A binder for this site has to solve two chemical problems at once. It must cover nonpolar side chains on the target's helices and strands, and it must pair with the polar backbone along the edge of a strand. The target is the autoproteolytic subunit of translesion error-prone DNA polymerase V from Alphaproteobacteria, or possibly one domain of it.

Target sequence: MPEFDLGHVVKRSQVDLPLYASPVEAGFPSPANDYLETVLDLNEFLVQRPAATFLVRVQGDSMKDAGILNGSILVVDSSIEPQNGMIVLAIVDNEFTVKRLVKVRKTWTLQPENPGYSAIKVTKDTEIRGVITASIQKFGSSF

The starting design is a 63-residue minibinder: MRRIEAEEDLLATRRVGRRRVATYRVRVRLGGREWEFLFFGTEPEARRRARRFLRELRRFLAR

A model of the two together, with the target as the first chain:
């Protein structure tokens, strides 16, 4: 199941959906973007390194207990060196995933923040694409 | 300009190995809509990110 969108092709069963290619220049996607983006430059508030930063949209709930809900927009900073305890965007088995990077003994793992999902060991085939510094969700929809 | 209401709280903190990680939340109400911004990192990093956002938001409100 795809868990997030990188502004290019998102696989959800059989459909590819391009969403973002240069998130800093496009601003934050939201139903209130005419309203909030007109009033505030959210890129400047949330993005420290615009050339190394992009936005992805989350599809799925493996990070629910970290507050990252389905449909959240994540700020990904590729200039930050991943460290123990950071939430990261990774590629595993040619699919993007958002997980917490945790060192258990001497083994790096990608840990979900949802008991319904299993941790994934980091291998030489795992690619970490950046560190999640912020998430944005419209609040006030039912939930 | 419309009134913006914003509230910050420490949503979670925990130890991962030798690091203390945290999530700070800023809820923003603007124009009848509500937004949730979460800021992640070590406790000082997450707090700094949240407070920077709040400072800039409040500066904007004072204009």
């Amino acid at each position: 199941m795809p868990e997030f969108d990188l502004g290019h092709v998102v696989k959800r069963s059989q459909v590819d959906l391009p969403l973002y290619a240069s998130p800093v220049e496009a601003g934050f996607p939201s139903p209130a973007n005419d309203y909030l983006e007109t009033v505030l430059d959210l890129n400047e508030f949330l993005v420290q390194r615009p050339a190394a930063t992009f936005l992805v949209r989350v599809q799925g709930d493996s990070m629910k207990d970290a507050g990252i809900l389905n449909g959240s927009i994540l700020v990904v900073d590729s200039s930050i060196e991943p460290q123990n305890g950071m939430i990261v965007l990774a590629i595993v088995d040619n699919e993007f995933t958002v997980k917490r990077l945790v060192k258990v003994r001497k083994t790096w793992t990608l840990q979900p923040e949802n008991p319904g999902y299993s941790a994934i060991k980091v291998t030489k085939d795992t690619e970490i694409r950046g560190v999640i510094t912020a998430s944005i969700q419209k609040f006030g929809s039912s939930f | 300009m419309r009134r913006i209401e914003a509230e910050e709280d420490l949503l979670a903190t925990r130890r991962v190995g030798r690091r203390r990680v945290a999530t700070y939340r800023v809820r923003v109400r603007l124009g009848g809509r509500e937004w949730e911004f979460l800021f992640f990192g070590t406790e000082p990093e997450a707090r700094r990110r949240a407070r920077r956002f709040l400072r800039e938001l409040r500066r904007f409100l004072a204009r």

All structures and binding outcomes described here are computed predictions, not measurements. In the starting model, the binder's third strand runs alongside the target's segment from T133 to F139, while its helix lies against target V39, L40, F45 and L46. Each variant is made from the current lead and compared with it.

With E56D in place, the binder is predicted to outperform the starting design. Position 56 lies in the binder's helix and rests against target F45 as either glutamate or aspartate. The change keeps the negative charge and shortens the side chain by one methylene, but the unchanged contact does not explain the gain. This variant becomes the current lead.

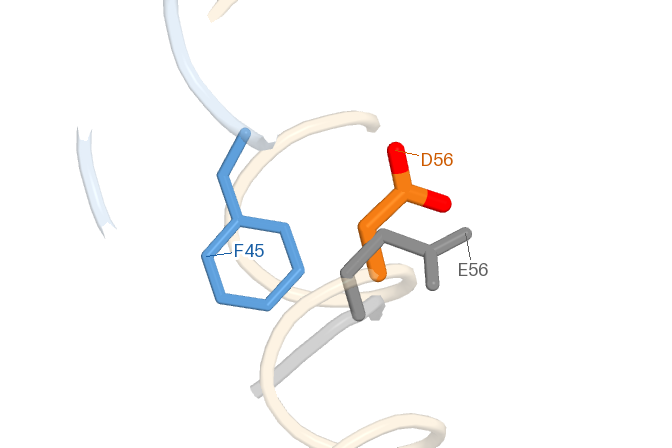
E56D beside target F45, with the old side chain in gray, the new one in orange and target residues in blue. Only one of the repeated predictions is pictured each time, with dashes for its possible hydrogen bonds; the description keeps to bonds found in a majority of the models.

The model suggests that L38N leaves affinity higher than before. In the binder's third strand, leucine leans on target G67, whereas asparagine hydrogen-bonds to that residue's backbone. Main-chain pairing with target S135 persists. Glycine leaves its backbone accessible, so an amide plausibly suits this spot better than a hydrocarbon. Elsewhere, binder R14 gains a hydrogen bond to target Q111 and binder T23 engages target A66, while binder R19 and W35 lose some contacts. The current lead now carries E56D/L38N.

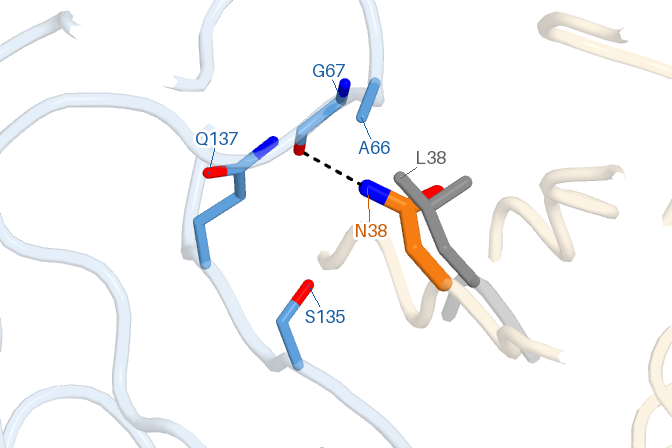
L38N with target A66, G67, S135 and Q137.

With V21M present, the binder's hold on the target is expected to stay the same. Valine in the second strand touches target G85 and R100, while methionine keeps only G85. Binder R14 picks up contact with R100, which may compensate. Valine stays.

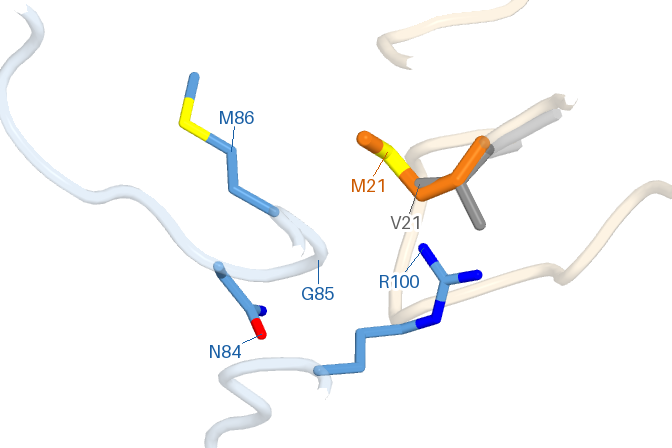
V21M with target N84, G85, M86 and R100.

In this model, L11F appears to leave the binder no better or worse at binding. Leucine in the first strand only grazes target A66 and G67, and the larger phenyl ring settles against both. These small residues may offer too little surface to reward the fuller contact, and the change is set aside.

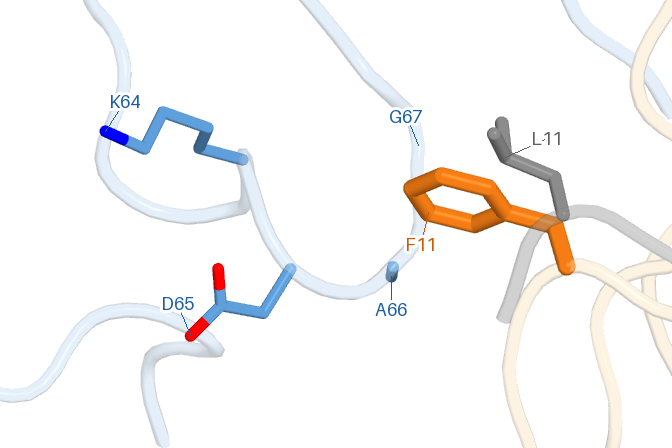
L11F with target K64, D65, A66 and G67.

With E34M, the binder likely ranks alongside the current lead. Both residues at this third-strand position lie against target F139 and pair with it through the backbone. That main-chain bond needs no particular side chain, which may be why removing the charge matters little. Glutamate is retained.

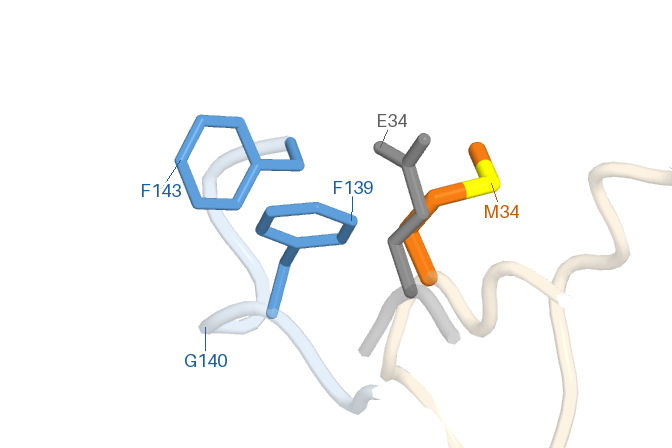
E34M with target F139, G140 and F143.

With N38S in place, the binder is predicted to underperform the current lead. Serine preserves the main-chain pairing with target S135 but loses the hydrogen bond to the backbone of target G67. Its hydroxyl probably cannot reach as far as the amide, so polarity alone seems insufficient. Asparagine stays.

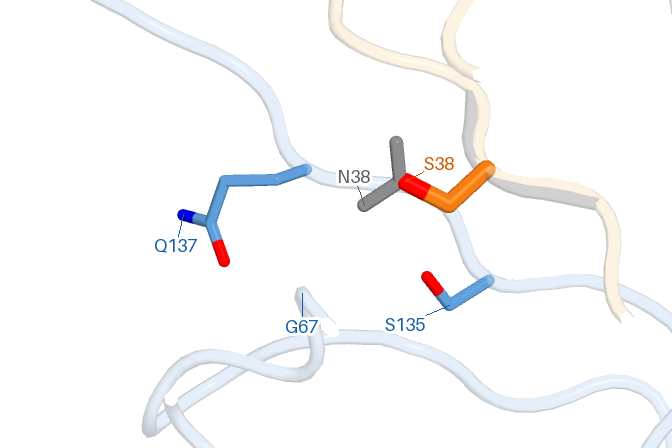
N38S with target G67, S135 and Q137.

The model suggests that R29A leaves affinity where it was. Neither arginine nor alanine at this second-strand position makes lasting contact with the target, so trimming the side chain presumably removes nothing the interface uses. The change is not carried forward.

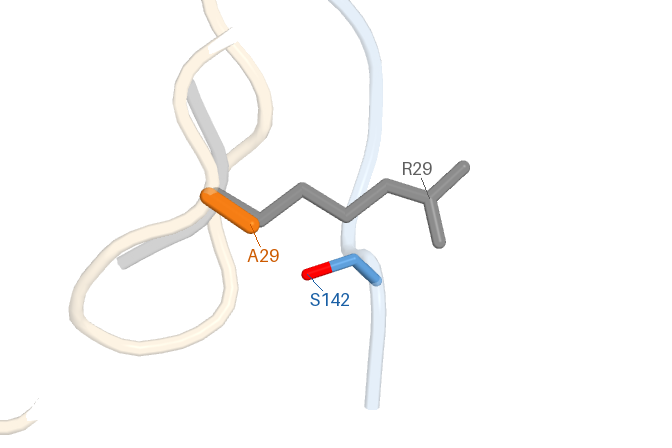
R29A with target S142.

Once N38H is present, the binder's hold on the target is expected to loosen. Histidine keeps the hydrogen bonds to target G67 and S135, presses against G67 and adds a hydrogen bond to target Q137. However, binder T23 loses its packing against target A66, and binder R33 its salt bridge to target D34. The ring may be too bulky to bond here without disturbing the fit. Taken with leucine and serine, this suggests that size and polarity both matter, and asparagine remains.

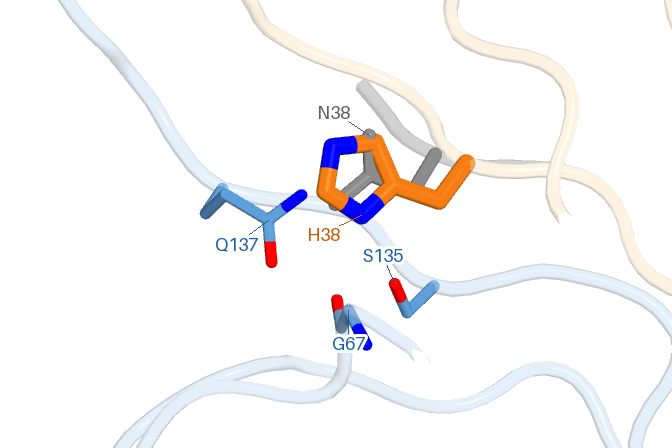
N38H with target G67, S135 and Q137.

In this model, E34W appears to make binding neither better nor worse. Like glutamate, tryptophan touches target F139 and keeps the backbone bond to it. An indole next to a phenyl ring might seem attractive, but it brings no predicted advantage and is not adopted.

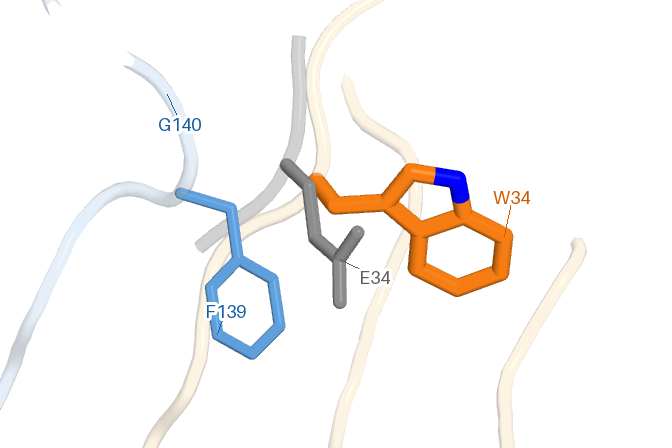
E34W with target F139 and G140.

With R52K, the binder likely ranks level with the current lead. Arginine in the binder's helix only brushes target Q48, and lysine keeps the positive charge without any steady contact. So marginal an interaction is apparently dispensable. The current lead keeps arginine.

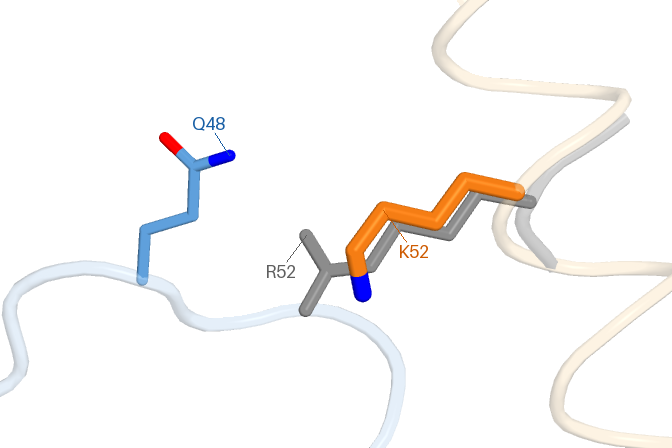
R52K with target Q48.

With D56Q in place, the binder is predicted to match the current lead. Glutamine rests against target F45 just as aspartate does, although it is longer and neutral. A negative charge therefore seems unnecessary here. Aspartate stays.

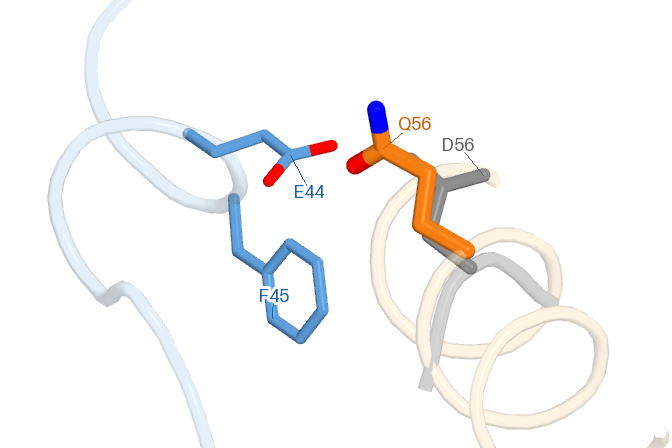
D56Q with target E44 and F45.

The model suggests that L30A leaves affinity unchanged. This second-strand position touches target Y35 whether it carries leucine or only a methyl group. The rest of the leucine side chain seems to contribute little, but removing it gains nothing, so it is kept.

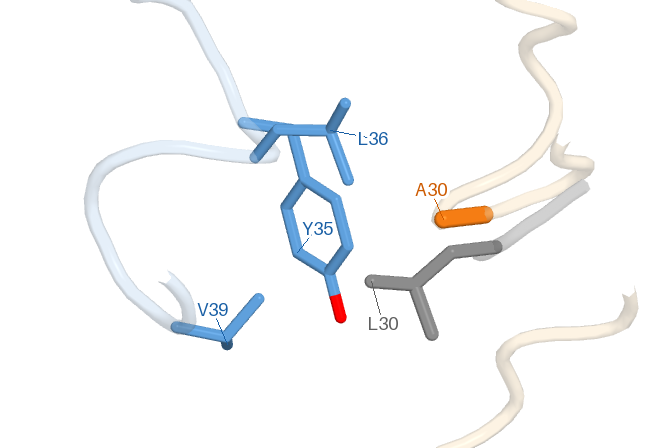
L30A with target Y35, L36 and V39.

With D56E present, the binder's hold on the target is expected to remain as it is. Glutamate still meets target F45, though binder F60 loses its contact with that ring. This change restores the starting residue, now in the presence of binder N38, without a predicted penalty. The earlier gain from E56D may thus depend on context or reflect variation between predictions. The current lead retains aspartate.

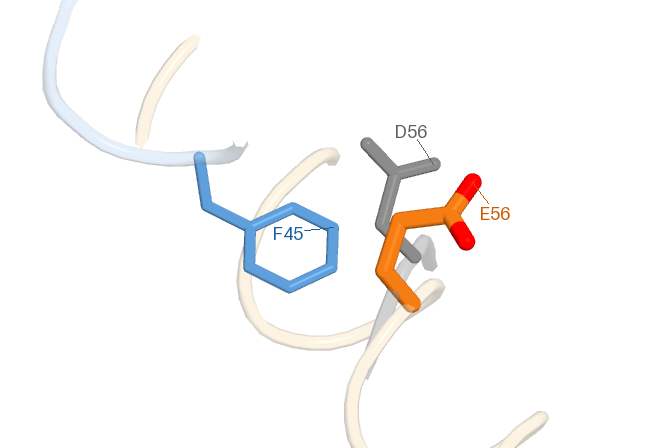
D56E beside target F45.

In this model, L57E appears to leave the binder far worse at binding. Leucine in the binder's helix lies against target L40, whereas glutamate loses that contact and meets target L42. Binder F37 also loses target L36, and binder F60 loses target V39 while picking up target D41. A carboxylate is costly to strip of water and finds no charge partner among leucines, so it probably unsettles the whole hydrophobic patch. The change is rejected.

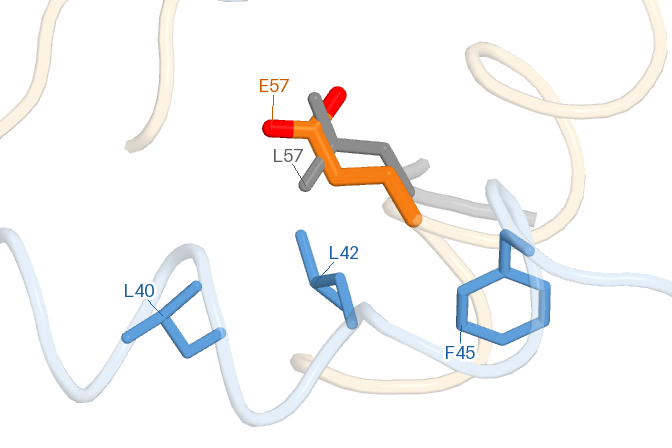
L57E with target L40, L42 and F45.

With E34F, the binder likely ranks on a par with the current lead. Phenylalanine keeps both the side-chain contact and the backbone bond with target F139. Acidic, aliphatic and aromatic residues all fare alike here, which points to the main chain as this position's chief contribution. Glutamate remains.

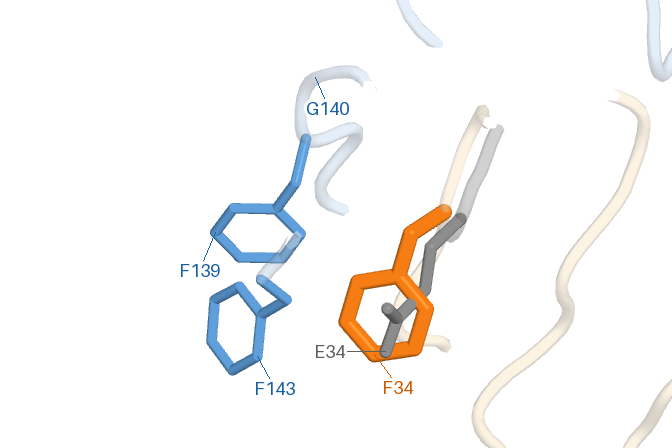
E34F with target F139, G140 and F143.

With W35F in place, the binder is predicted to equal the current lead. At this third-strand position, phenylalanine touches the same target residues as tryptophan: Y35, L36 and K138. The smaller ring seems to cover them adequately. Binder R33 loses its salt bridge to target D34 without evident cost, so that loss alone is unlikely to explain the N38H or L57E outcome. Tryptophan is kept.

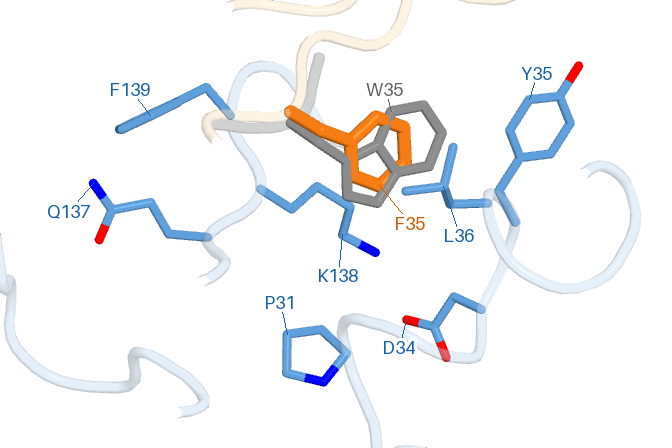
W35F with target P31, D34, Y35, L36, Q137, K138 and F139.

The model suggests that L30F leaves affinity about where it was. Phenylalanine, like leucine and alanine, touches target Y35. Neither shrinking nor enlarging this side chain shifts the prediction, as might be expected at the rim of an interface. Leucine stays.

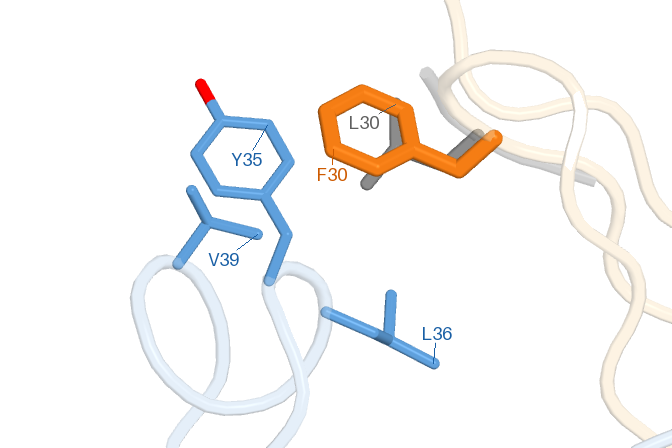
L30F with target Y35, L36 and V39.

The best design overall is E56D/L38N. It is predicted to bind far better than the starting design, and its interface is modelled with confidence.

Final sequence: MRRIEAEEDLLATRRVGRRRVATYRVRVRLGGREWEFNFFGTEPEARRRARRFLRDLRRFLAR

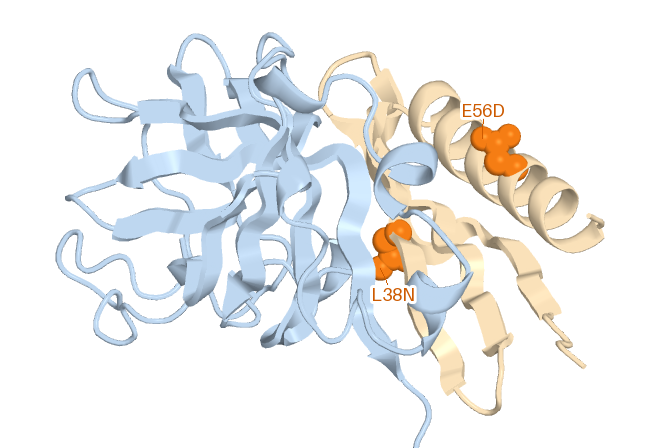
The final complex, with the target in pale blue, the binder in pale orange and the side chains that differ from the start as orange spheres.

For this target, the predictions favor a paired strand flanked by hydrophobic packing. Binder positions 34, 36, 38 and 40 bond through the backbone to target F139, Q137, S135 and T133, respectively. Binder F37, F39, F53, L57 and F60 cover the nonpolar surface around target L36, V39, L40, L42, F45 and L46, while binder F40 sits among target I68, I87 and I132. Of these hydrophobic residues, only L57 is varied, so the case for the others rests on their modelled contacts. The same holds for binder R14, which forms a salt bridge with target E113.

The clearest side-chain preferences are for leucine over glutamate at binder position 57, where a negative charge is best avoided, and for asparagine at 38, whose amide reaches the backbone of target G67. Leucine, the shorter serine and the bulkier histidine are all predicted to do worse at 38. Either aromatic residue tried serves at 35, and aspartate, glutamate or glutamine serves at 56 once N38 is present. Binder positions 11, 21, 29, 30, 34 and 52 tolerate the changes tried, and added hydrophobic bulk at 11, 21, 30 or 34 earns no predicted gain.